# Fitting a helical minibinder to a TnsA endonuclease domain

How can a small helical protein cover a surface that is partly greasy and partly polar? This site, on a TnsA endonuclease N-terminal domain-containing protein from Shewanella, sets nonpolar side chains on β-strands beside loops with acidic residues and exposed backbone. A binder has to bury the former while replacing the hydrogen bonds that the latter make with water. Every structure and binding outcome here is computed, and none is measured.

Target sequence: MEFDACFHHEYNDCIAVFGSQPEGFYYDFEGKRLPYTPDAIVHFIDGTVKFHEYKPYSKTFDPIFRAKFVAKKEAAQSLGADLILVTERQIRVNPILNNLKILHRYSGIYGLNTIQIELLKLIKRTGKISVNDVAITQSLSLGEARSYLYSLIHKGLIKTNLNQDDLTCNPSVWCIE

Starting binder, 63 residues: MIRKLTKLEEKFLEELLKHNNDYVKEALKEVVKEFDHHHHHHHFSKRERKKMIRAALFDRLIN

Structure prediction before any mutation:
């Protein structure tokens, strides 16, 4: 679960940095001061700090867990942060999670080559264009078109509808405006 | 043009995050403020901005 969450964090442009097993804090529960170490910390570019508790959805219904979570969240808020509960229902959402894993496969390409610079110009002129149409108009194989375009999406230079369109099919891309 | 962290530098940043919550928070505030002041006339994608801020944060935390 934590591994899959990292794909979401890496491609969330509002998140500056994130880490696992951050420095813990104490919370008050049933008259006792108890230690707690969150599963992750997320620092947003806007200065917001959120701790994450990763838990299977089926295990979130336990009343003791829920009562402790409220106390932990209050303690996090007193420190100027927040604590959120994150389950597989937020993390393992398709096609978005599978799309992000696909983008990660194209993350090893450094810089921009001449073809990618020309593709950026093409996309800017046409507005919105599918991967297949890029392949056809630029005389590229489908694999080449995907490699160039998905590297550009990974770099954040063009967009696609990662939430709705499957990157193994024929998604459309467009410029960031 | 955009300073990219090496894999080793990324790893060190992750380790720094484990023990320095308040320090990281304050350092990030300063980095973002300096970035926005210095680059307000530049057109960067959100992804490029994130990467530049990450690199600046790393440099501040280790220096």
């Amino acid at each position: 679960m934590e591994f899959d969450a990292c794909f979401h964090h890496e491609y969330n442009d509002c998140i500056a940095v994130f880490g696992s097993q951050p420095e813990g804090f104490y919370y008050d529960f049933e008259g006792k001061r108890l230690p707690y170490t969150p599963d992750a910390i997320v620092h947003f570019i806007d200065g917001t700090v959120k701790f994450h508790e990763y838990k299977p959805y089926s295990k979130t219904f336990d009343p003791i867990f829920r009562a402790k979570f409220v106390a932990k969240k209050e303690a996090a808020q007193s420190l100027g942060a927040d604590l959120i509960l994150v389950t597989e229902r937020q993390i393992r959402v398709n096609p978005i999670l599978n799309n992000l894993k696909i983008l990660h496969r194209y993350s090893g390409i450094y810089g921009l080559n001449t073809i990618q610079i020309e593709l950026l110009k093409l996309i800017k002129r046409t507005g919105k264009i599918s991967v297949n149409d890029v392949a056809i108009t630029q005389s590229l194989s489908l694999g080449e078109a995907r490699s160039y375009l998905y590297s550009l999406i990974h770099k954040g230079l063009i967009k696609t509808n990662l939430n709705q369109d499957d990157l193994t099919c024929n998604p459309s891309v467009w410029c960031i405006e | 043009m955009i300073r990219k962290l090496t894999k080793l530098e990324e790893k060190f940043l992750e380790e720094l995050l484990k023990h320095n919550n308040d320090y990281v928070k304050e350092a990030l505030k300063e980095v973002v403020k300096e970035f926005d002041h210095h680059h307000h006339h530049h057109h960067f994608s959100k992804r490029e901005r994130k990467k530049m801020i990450r690199a600046a944060l790393f440099d501040r935390l280790i220096n």

Each mutant changes the binder and is compared with the baseline, the best design up to that point.

## The turn between helices 1 and 2

Q: K18, at the end of helix 1, makes a backbone hydrogen bond with target E23. K25, in helix 2, rests on target V49 and bonds to the G80 backbone. Could K18P with K25E weaken the interaction?

A: Yes, it likely weakens it, and the baseline stays. The mutant has no reliable placement on the target. Proline may distort the helix end, and glutamate cannot donate a hydrogen bond as lysine does, but either could be responsible.

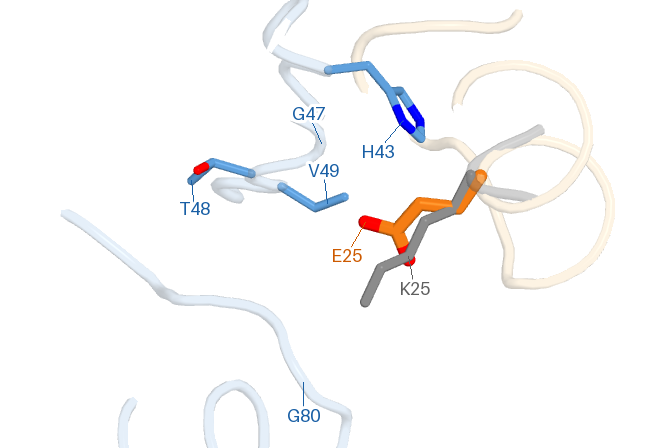
K25E, overlaid on the earlier pose near target V49 and G80, with the old side chain gray, the new one orange and target residues blue. In every panel, a dashed line is a polar contact in that particular model; only those that persist from model to model count as bonds in the text.

Q: L17, in helix 1, lies against target V17 and F18. Does L17A represent an improvement in binding?

A: Yes, a large predicted improvement, and it becomes the baseline. Alanine keeps only the V17 contact, while binder K18 gains target P22 and binder K4 reaches target Y110. Leucine may have been too bulky to let the helix settle against the strand.

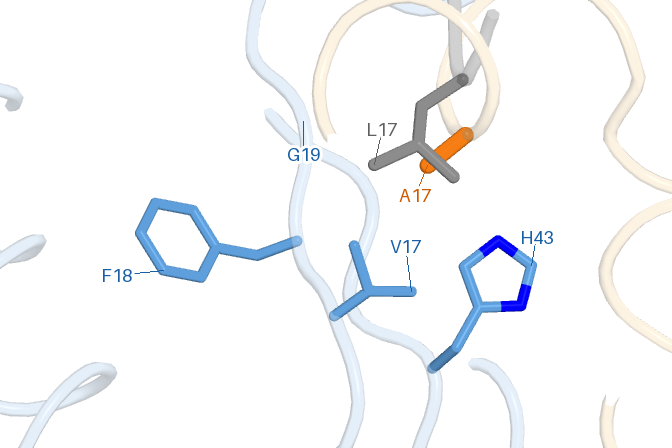
L17A beside target V17, F18, G19 and H43.

Q: K18 now touches target P22 as well as E23, while N20, in the turn, has no consistent partner. Suppose someone swapped in K18R and N20P. Would that be an upgrade?

A: No, a steep predicted downgrade, so neither is kept. The binder shifts, R18 bonds to target Y110 instead, and binder K50 loses target I15. P20 finds no partner, but its rigid ring may reshape the turn.

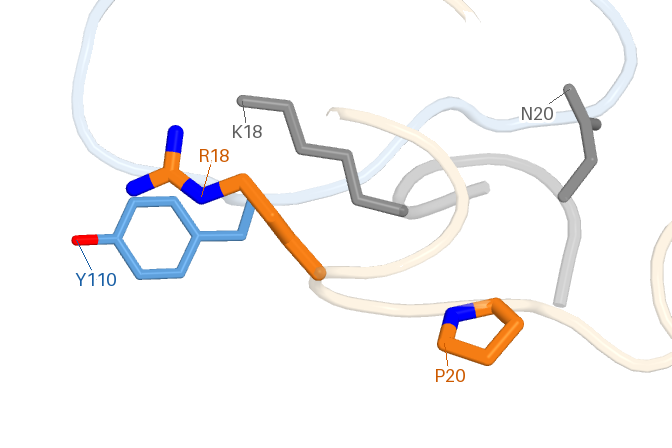
K18R and N20P near target Y110, with the old binder overlaid on the new pose.

Q: K18 meets target P22 and E23, K25 meets V49 and G80, and L28 in helix 2 covers target A16. Is K18D with K25E and L28V beneficial, detrimental or neutral?

A: Strongly detrimental in the model, and the baseline stands. No trustworthy binding arrangement emerges. Acids may suit these backbone-rich spots poorly, and valine is shorter and less helix-friendly than leucine, but the effects cannot be separated.

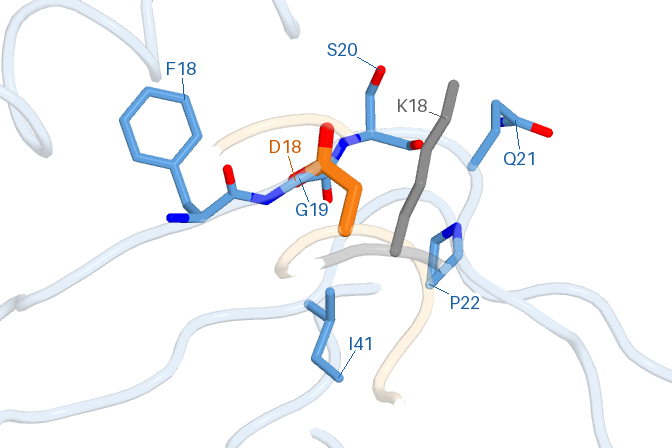
K18D, overlaid on the earlier pose near target S20, Q21 and P22.

## Helix 3 and the rim of the interface

Q: E14 in helix 1 grazes target V17, F18 and G19. In helix 3, K46 leans on target D13 and L57 brushes V17. Could E14I, K46R and L57S together weaken the interaction?

A: Yes, they likely weaken it greatly, and are dropped. The model cannot place the binder with confidence. Serine might loosen the binder's own helix packing, though the contacts do not identify a cause.

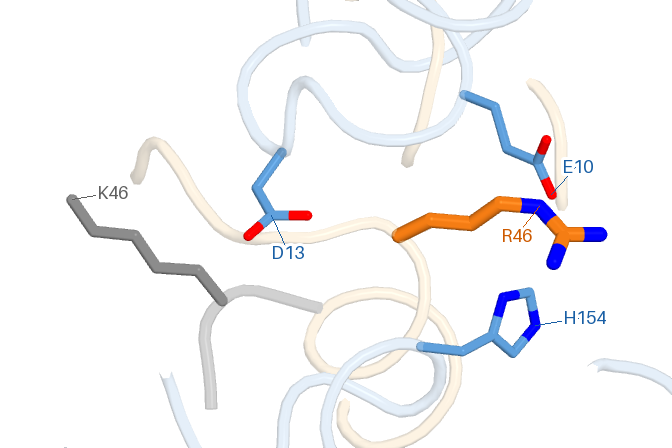
K46R, overlaid on the earlier pose near target E10, D13 and H154.

Q: With E14 still skimming the target's V17–G19 stretch and K46 against target D13, does E14R with K46P represent an improvement?

A: Yes, a predicted improvement, and both changes join the baseline. R14 packs against target F18, P46 keeps the D13 contact, and binder S45 gains a hydrogen bond to the target G156 backbone. Arginine's long side chain can lie along an aromatic ring, and proline suits the start of a helix, so either may contribute.

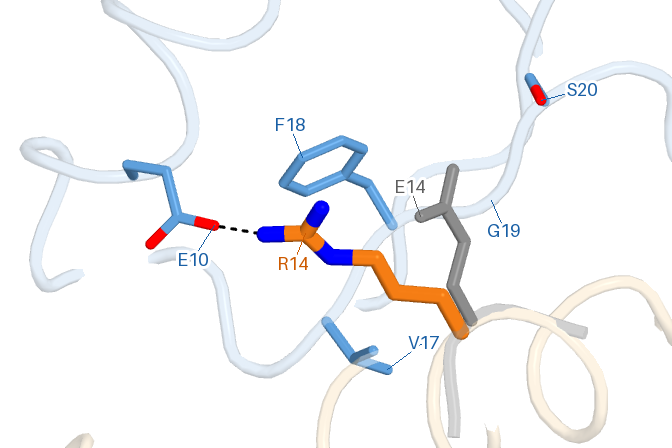
E14R beside target V17, F18 and G19.

Q: H37, in helix 2, has no lasting contact with the target. Would swapping in H37R be an upgrade?

A: No, more of a wash in the prediction, and H37 stays. Arginine finds no partner either, probably because this position lies away from the interface.

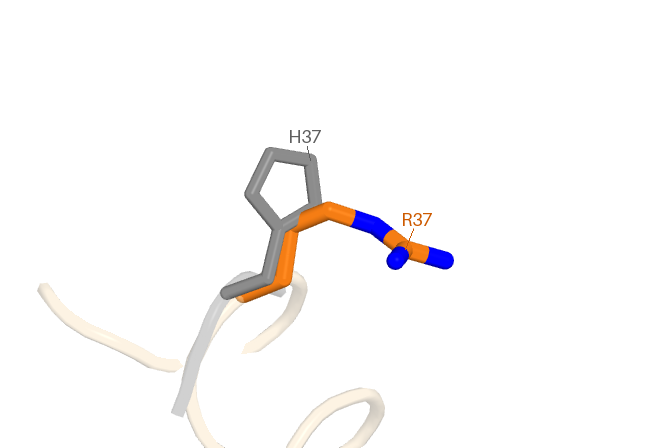
H37R, with no target residue close enough to draw.

Q: S45, just before helix 3, bonds to the target G156 backbone. Which label fits S45T: beneficial, detrimental or neutral?

A: Neutral, as modelled, so the baseline is unchanged. Threonine trades the bond for packing on target I176, while binder R47 and K50 lose touch with target Y11 and I15, respectively. The gain and losses may roughly cancel.

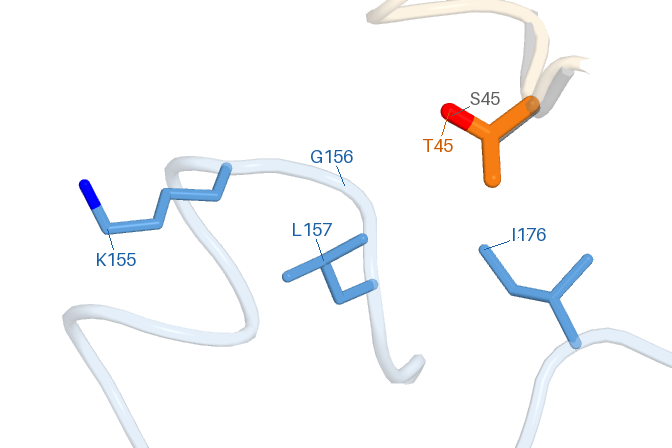
S45T near target G156 and I176.

Q: K18 contacts target P22 and E23, P46 sits on D13, and K51 in helix 3 grazes target H154. Could K18R, P46E and K51E weaken the interaction?

A: Yes, a large weakening is expected, and none is kept. No new residue holds a stable contact, and binder K50 loses target I15. Repulsion between E46 and target D13 is a plausible but untested contributor.

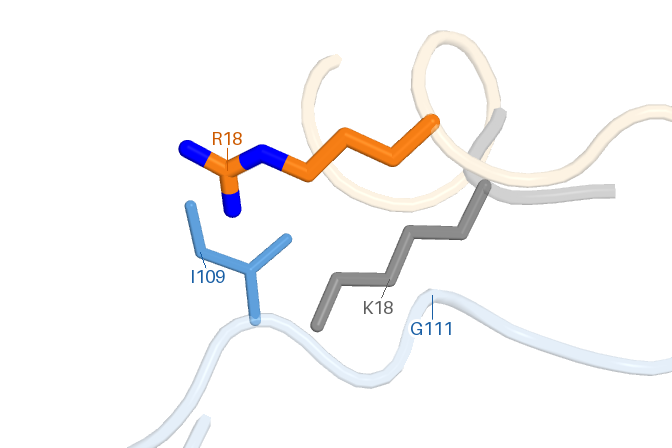
K18R near target I109 and G111, with the old binder overlaid on the new pose.

Q: R47, in helix 3, forms a salt bridge with target D13, bonds to the H154 backbone and packs against Y11, K155 and G156. Does R47G represent an improvement?

A: No, a large predicted regression, so R47 stays. Glycine only brushes D13. This change comes alone, pointing to a real need for arginine's reach, charge and hydrogen bonding, although glycine may also loosen the helix.

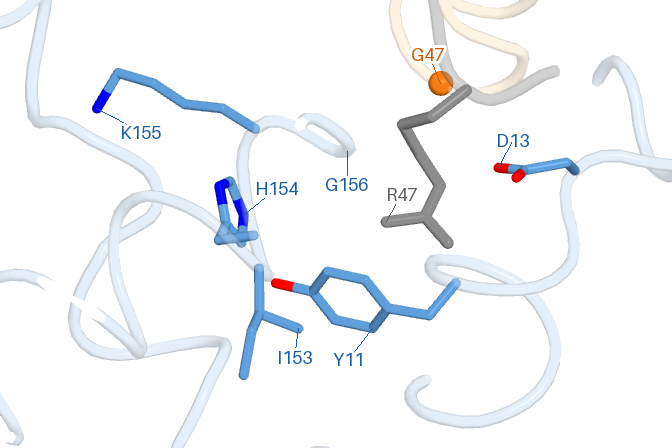
R47G among target Y11, D13, H154, K155 and G156.

## The strand face and neighbouring loops

Q: F12, in helix 1, has no regular target partner, while K18 meets target P22 and E23. Suppose someone swapped in F12K and K18R. Would that be an upgrade?

A: No, the prediction is about level, and the baseline holds. K12 makes no stable contact. R18 keeps the E23 backbone bond and adds bonds to the target S20 and Q21 backbones. Arginine can apparently fit here, which shifts suspicion to its companion changes in earlier mutants.

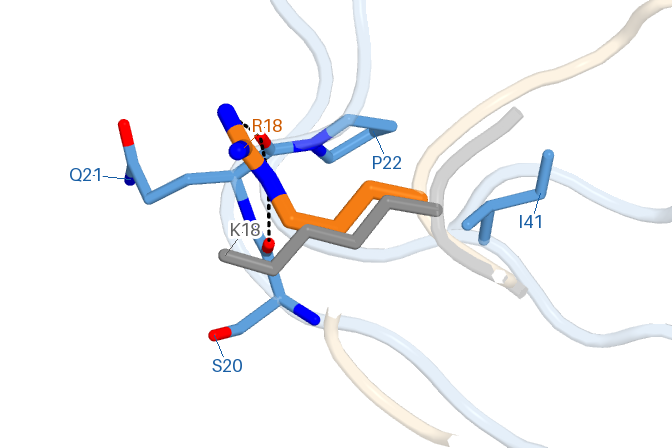
K18R beside target S20, Q21 and P22.

Q: In this baseline N20 rests on target I41 and F51. In helix 3, R49 grazes target I45, and R54 packs on A16 and bonds to its backbone. Is N20M with R49L and R54H beneficial, detrimental or neutral?

A: Severely detrimental by prediction, and all are discarded. The mutant finds no dependable position on the target. Histidine may be too short to replace R54's bond, but the other changes could matter too.

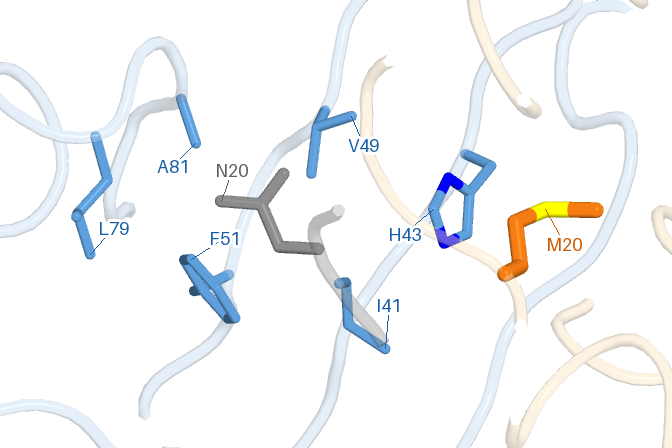
N20M, overlaid on the earlier pose near target I41, V49 and F51.

Q: L13 in helix 1 covers target V17, K18 meets P22 and E23, and I53 in helix 3 covers target I45. Could L13Q, K18I and I53F weaken the interaction?

A: Yes, they likely weaken it sharply, leaving the baseline in place. The binder moves: Q13 bonds to the target F18 backbone, I18 has no stable partner, and F53 stays on I45. Binder R14 and A17 lose target F18 and V17, and new bonds from the turn to E23 apparently do not compensate.

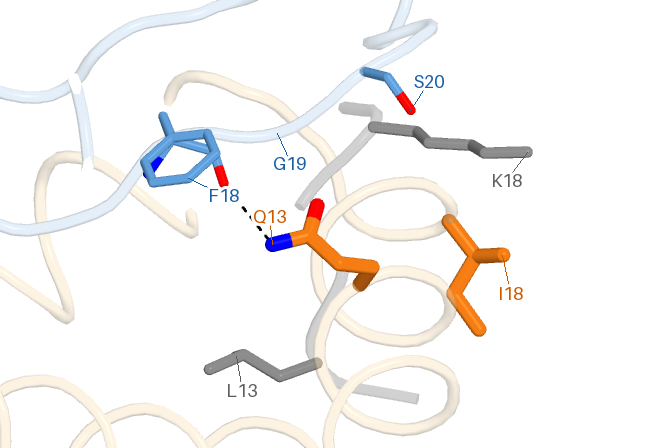
K18I and L13Q near target F18, G19 and S20, with the old binder overlaid on the new pose.

Q: L13 lies on target V17, N20 on I41 and F51, and R47 bridges D13 and H154. Does the L13I, N20Y and R47V mutant represent an improvement?

A: No, a major computed regression, and it is set aside. I13 keeps V17, and Y20 spreads over target I41, V49, F51, L79 and A81. V47, however, retains only G156. As with R47G, losing the salt bridge and backbone bond probably costs much, and may mask any benefit from tyrosine.

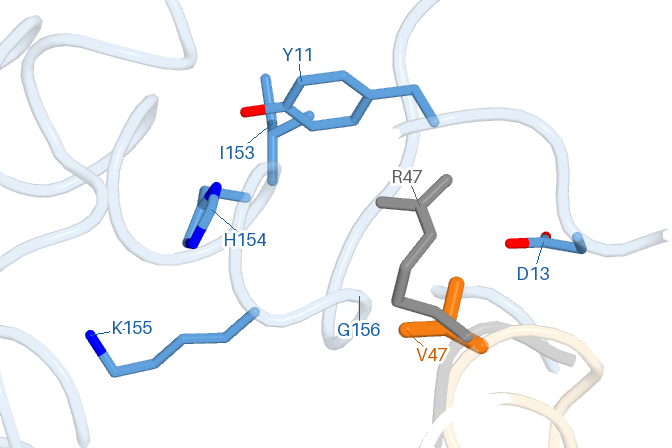
R47V among target D13, H154 and G156.

Q: N21, in helix 2, currently has no steady partner. K25 rests on target V49, and S45 bonds to the G156 backbone. Would swapping in N21I, K25R and S45T be an upgrade?

A: Yes, a predicted upgrade, and this is the new baseline. I21 covers the nonpolar patch of target I41, V49 and F51. R25 keeps V49 and bonds to the L79 and G80 backbones, while T45 meets I176. Since S45T alone appeared neutral, the gain probably comes from I21, R25 or both.

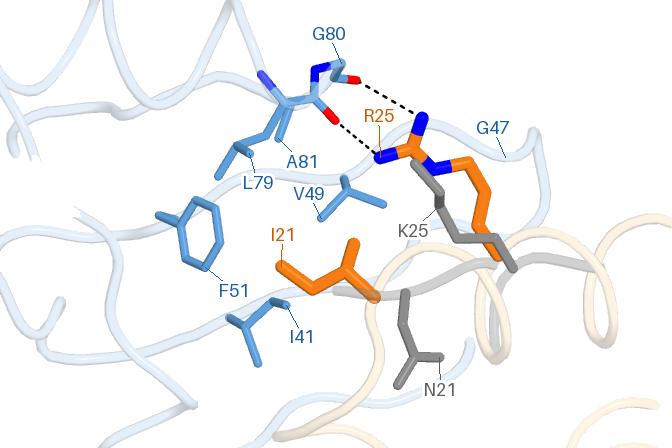
K25R and N21I against target I41, V49, F51, L79 and G80.

Q: K18 now lies along target G19, S20 and P22, bonding to the S20 and E23 backbones. N20 also makes a backbone bond to E23. On this baseline, is K18R with N20P beneficial, detrimental or neutral?

A: Highly detrimental in the prediction, so neither is adopted. R18 loses its partners, P20 only grazes E23, and binder L13, R14 and A17 leave target V17 and F18. Because K18R seemed tolerable alongside F12K, proline, which has no backbone NH, is the likelier cause.

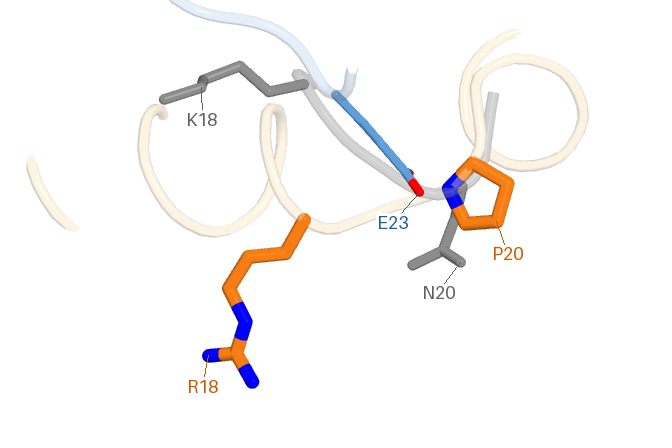
K18R and N20P near target E23, with the old binder overlaid on the new pose.

Q: K4, near the binder's N-terminus, now has no consistent contact, while K18 and N20 hold the target's G19–E23 stretch. Could K4I with K18R and N20P weaken the interaction?

A: Yes, it likely weakens it substantially, and the baseline remains. The binder shifts, and I4 reaches target F3, F7 and H104. R18 and P20 are left without partners, and the same helix 1 contacts disappear. Packing elsewhere seems unable to make up for a disturbed turn.

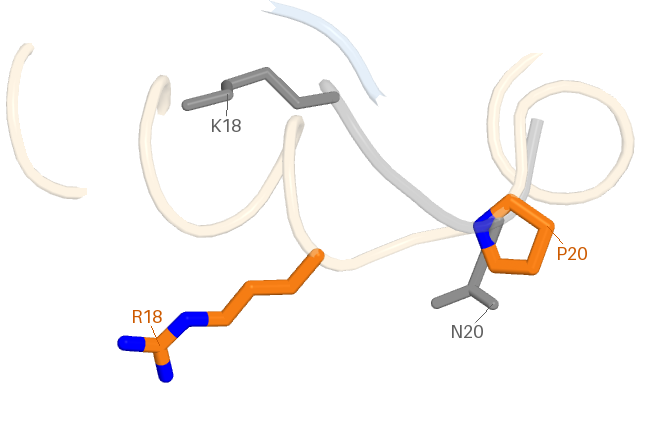
K18R and N20P, with the old binder overlaid on the new pose and no target residue close enough to draw.

Q: H19, in the turn, brushes target E23. H40, in a loop, and K51 have no stable target contact. Does H19L with H40R and K51L represent an improvement?

A: No; predicted binding is neither better nor worse, and the changes are not kept. None of the new side chains engages the target. Binder A17 gains target F18 and L57 gains V17, perhaps offsetting the loss of K18's bond to E23 and R25's packing on V49.

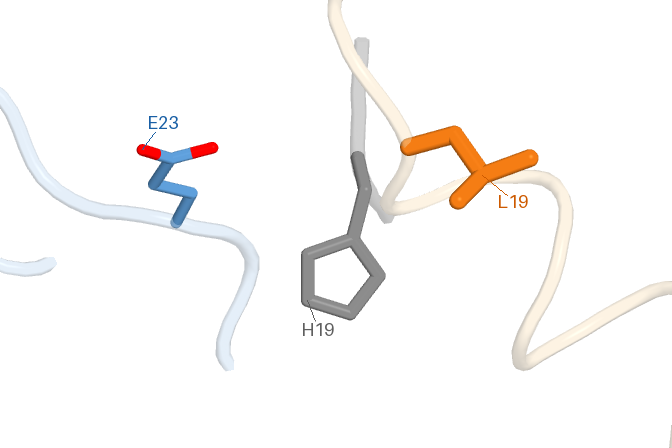
H19L near target E23.

## The whole interface

The best design carries E14R, L17A, N21I, K25R, S45T and K46P. It is predicted to bind far better than the start, with a confidently modelled interface.

Final binder: MIRKLTKLEEKFLRELAKHNIDYVREALKEVVKEFDHHHHHHHFTPRERKKMIRAALFDRLIN

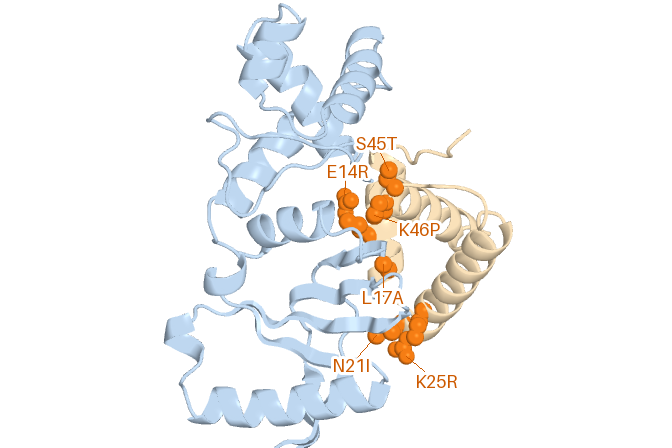
The final complex, with the target pale blue, the binder pale orange and side chains that differ from the start as orange spheres.

The predictions favor a small side chain at binder position 17, against target V17, and arginine at 47, linking target D13 to the H154 backbone. Single changes support both preferences.

Evidence from combined changes favors a nonpolar residue at 21 over target I41, V49 and F51, and a long hydrogen-bond donor at 25 for the L79 and G80 backbones. It also supports arginine at 14 beside target F18, proline at 46 to start helix 3, and lysine or arginine at 18. Serine and threonine both serve at 45.

Other contacts in the model are less well tested. Binder L13, V24, L28 and I53 supply nonpolar packing on target V17, H43, A16 and I45, respectively, while binder K50 and R54 bond to target backbone.

The predictions argue against restoring leucine at 17 or shortening R47. They also caution against proline at 18 or 20 and acids at 18, 25 or 46, though these appear only alongside other changes. Changes away from the interface, such as H37R, bring no expected gain.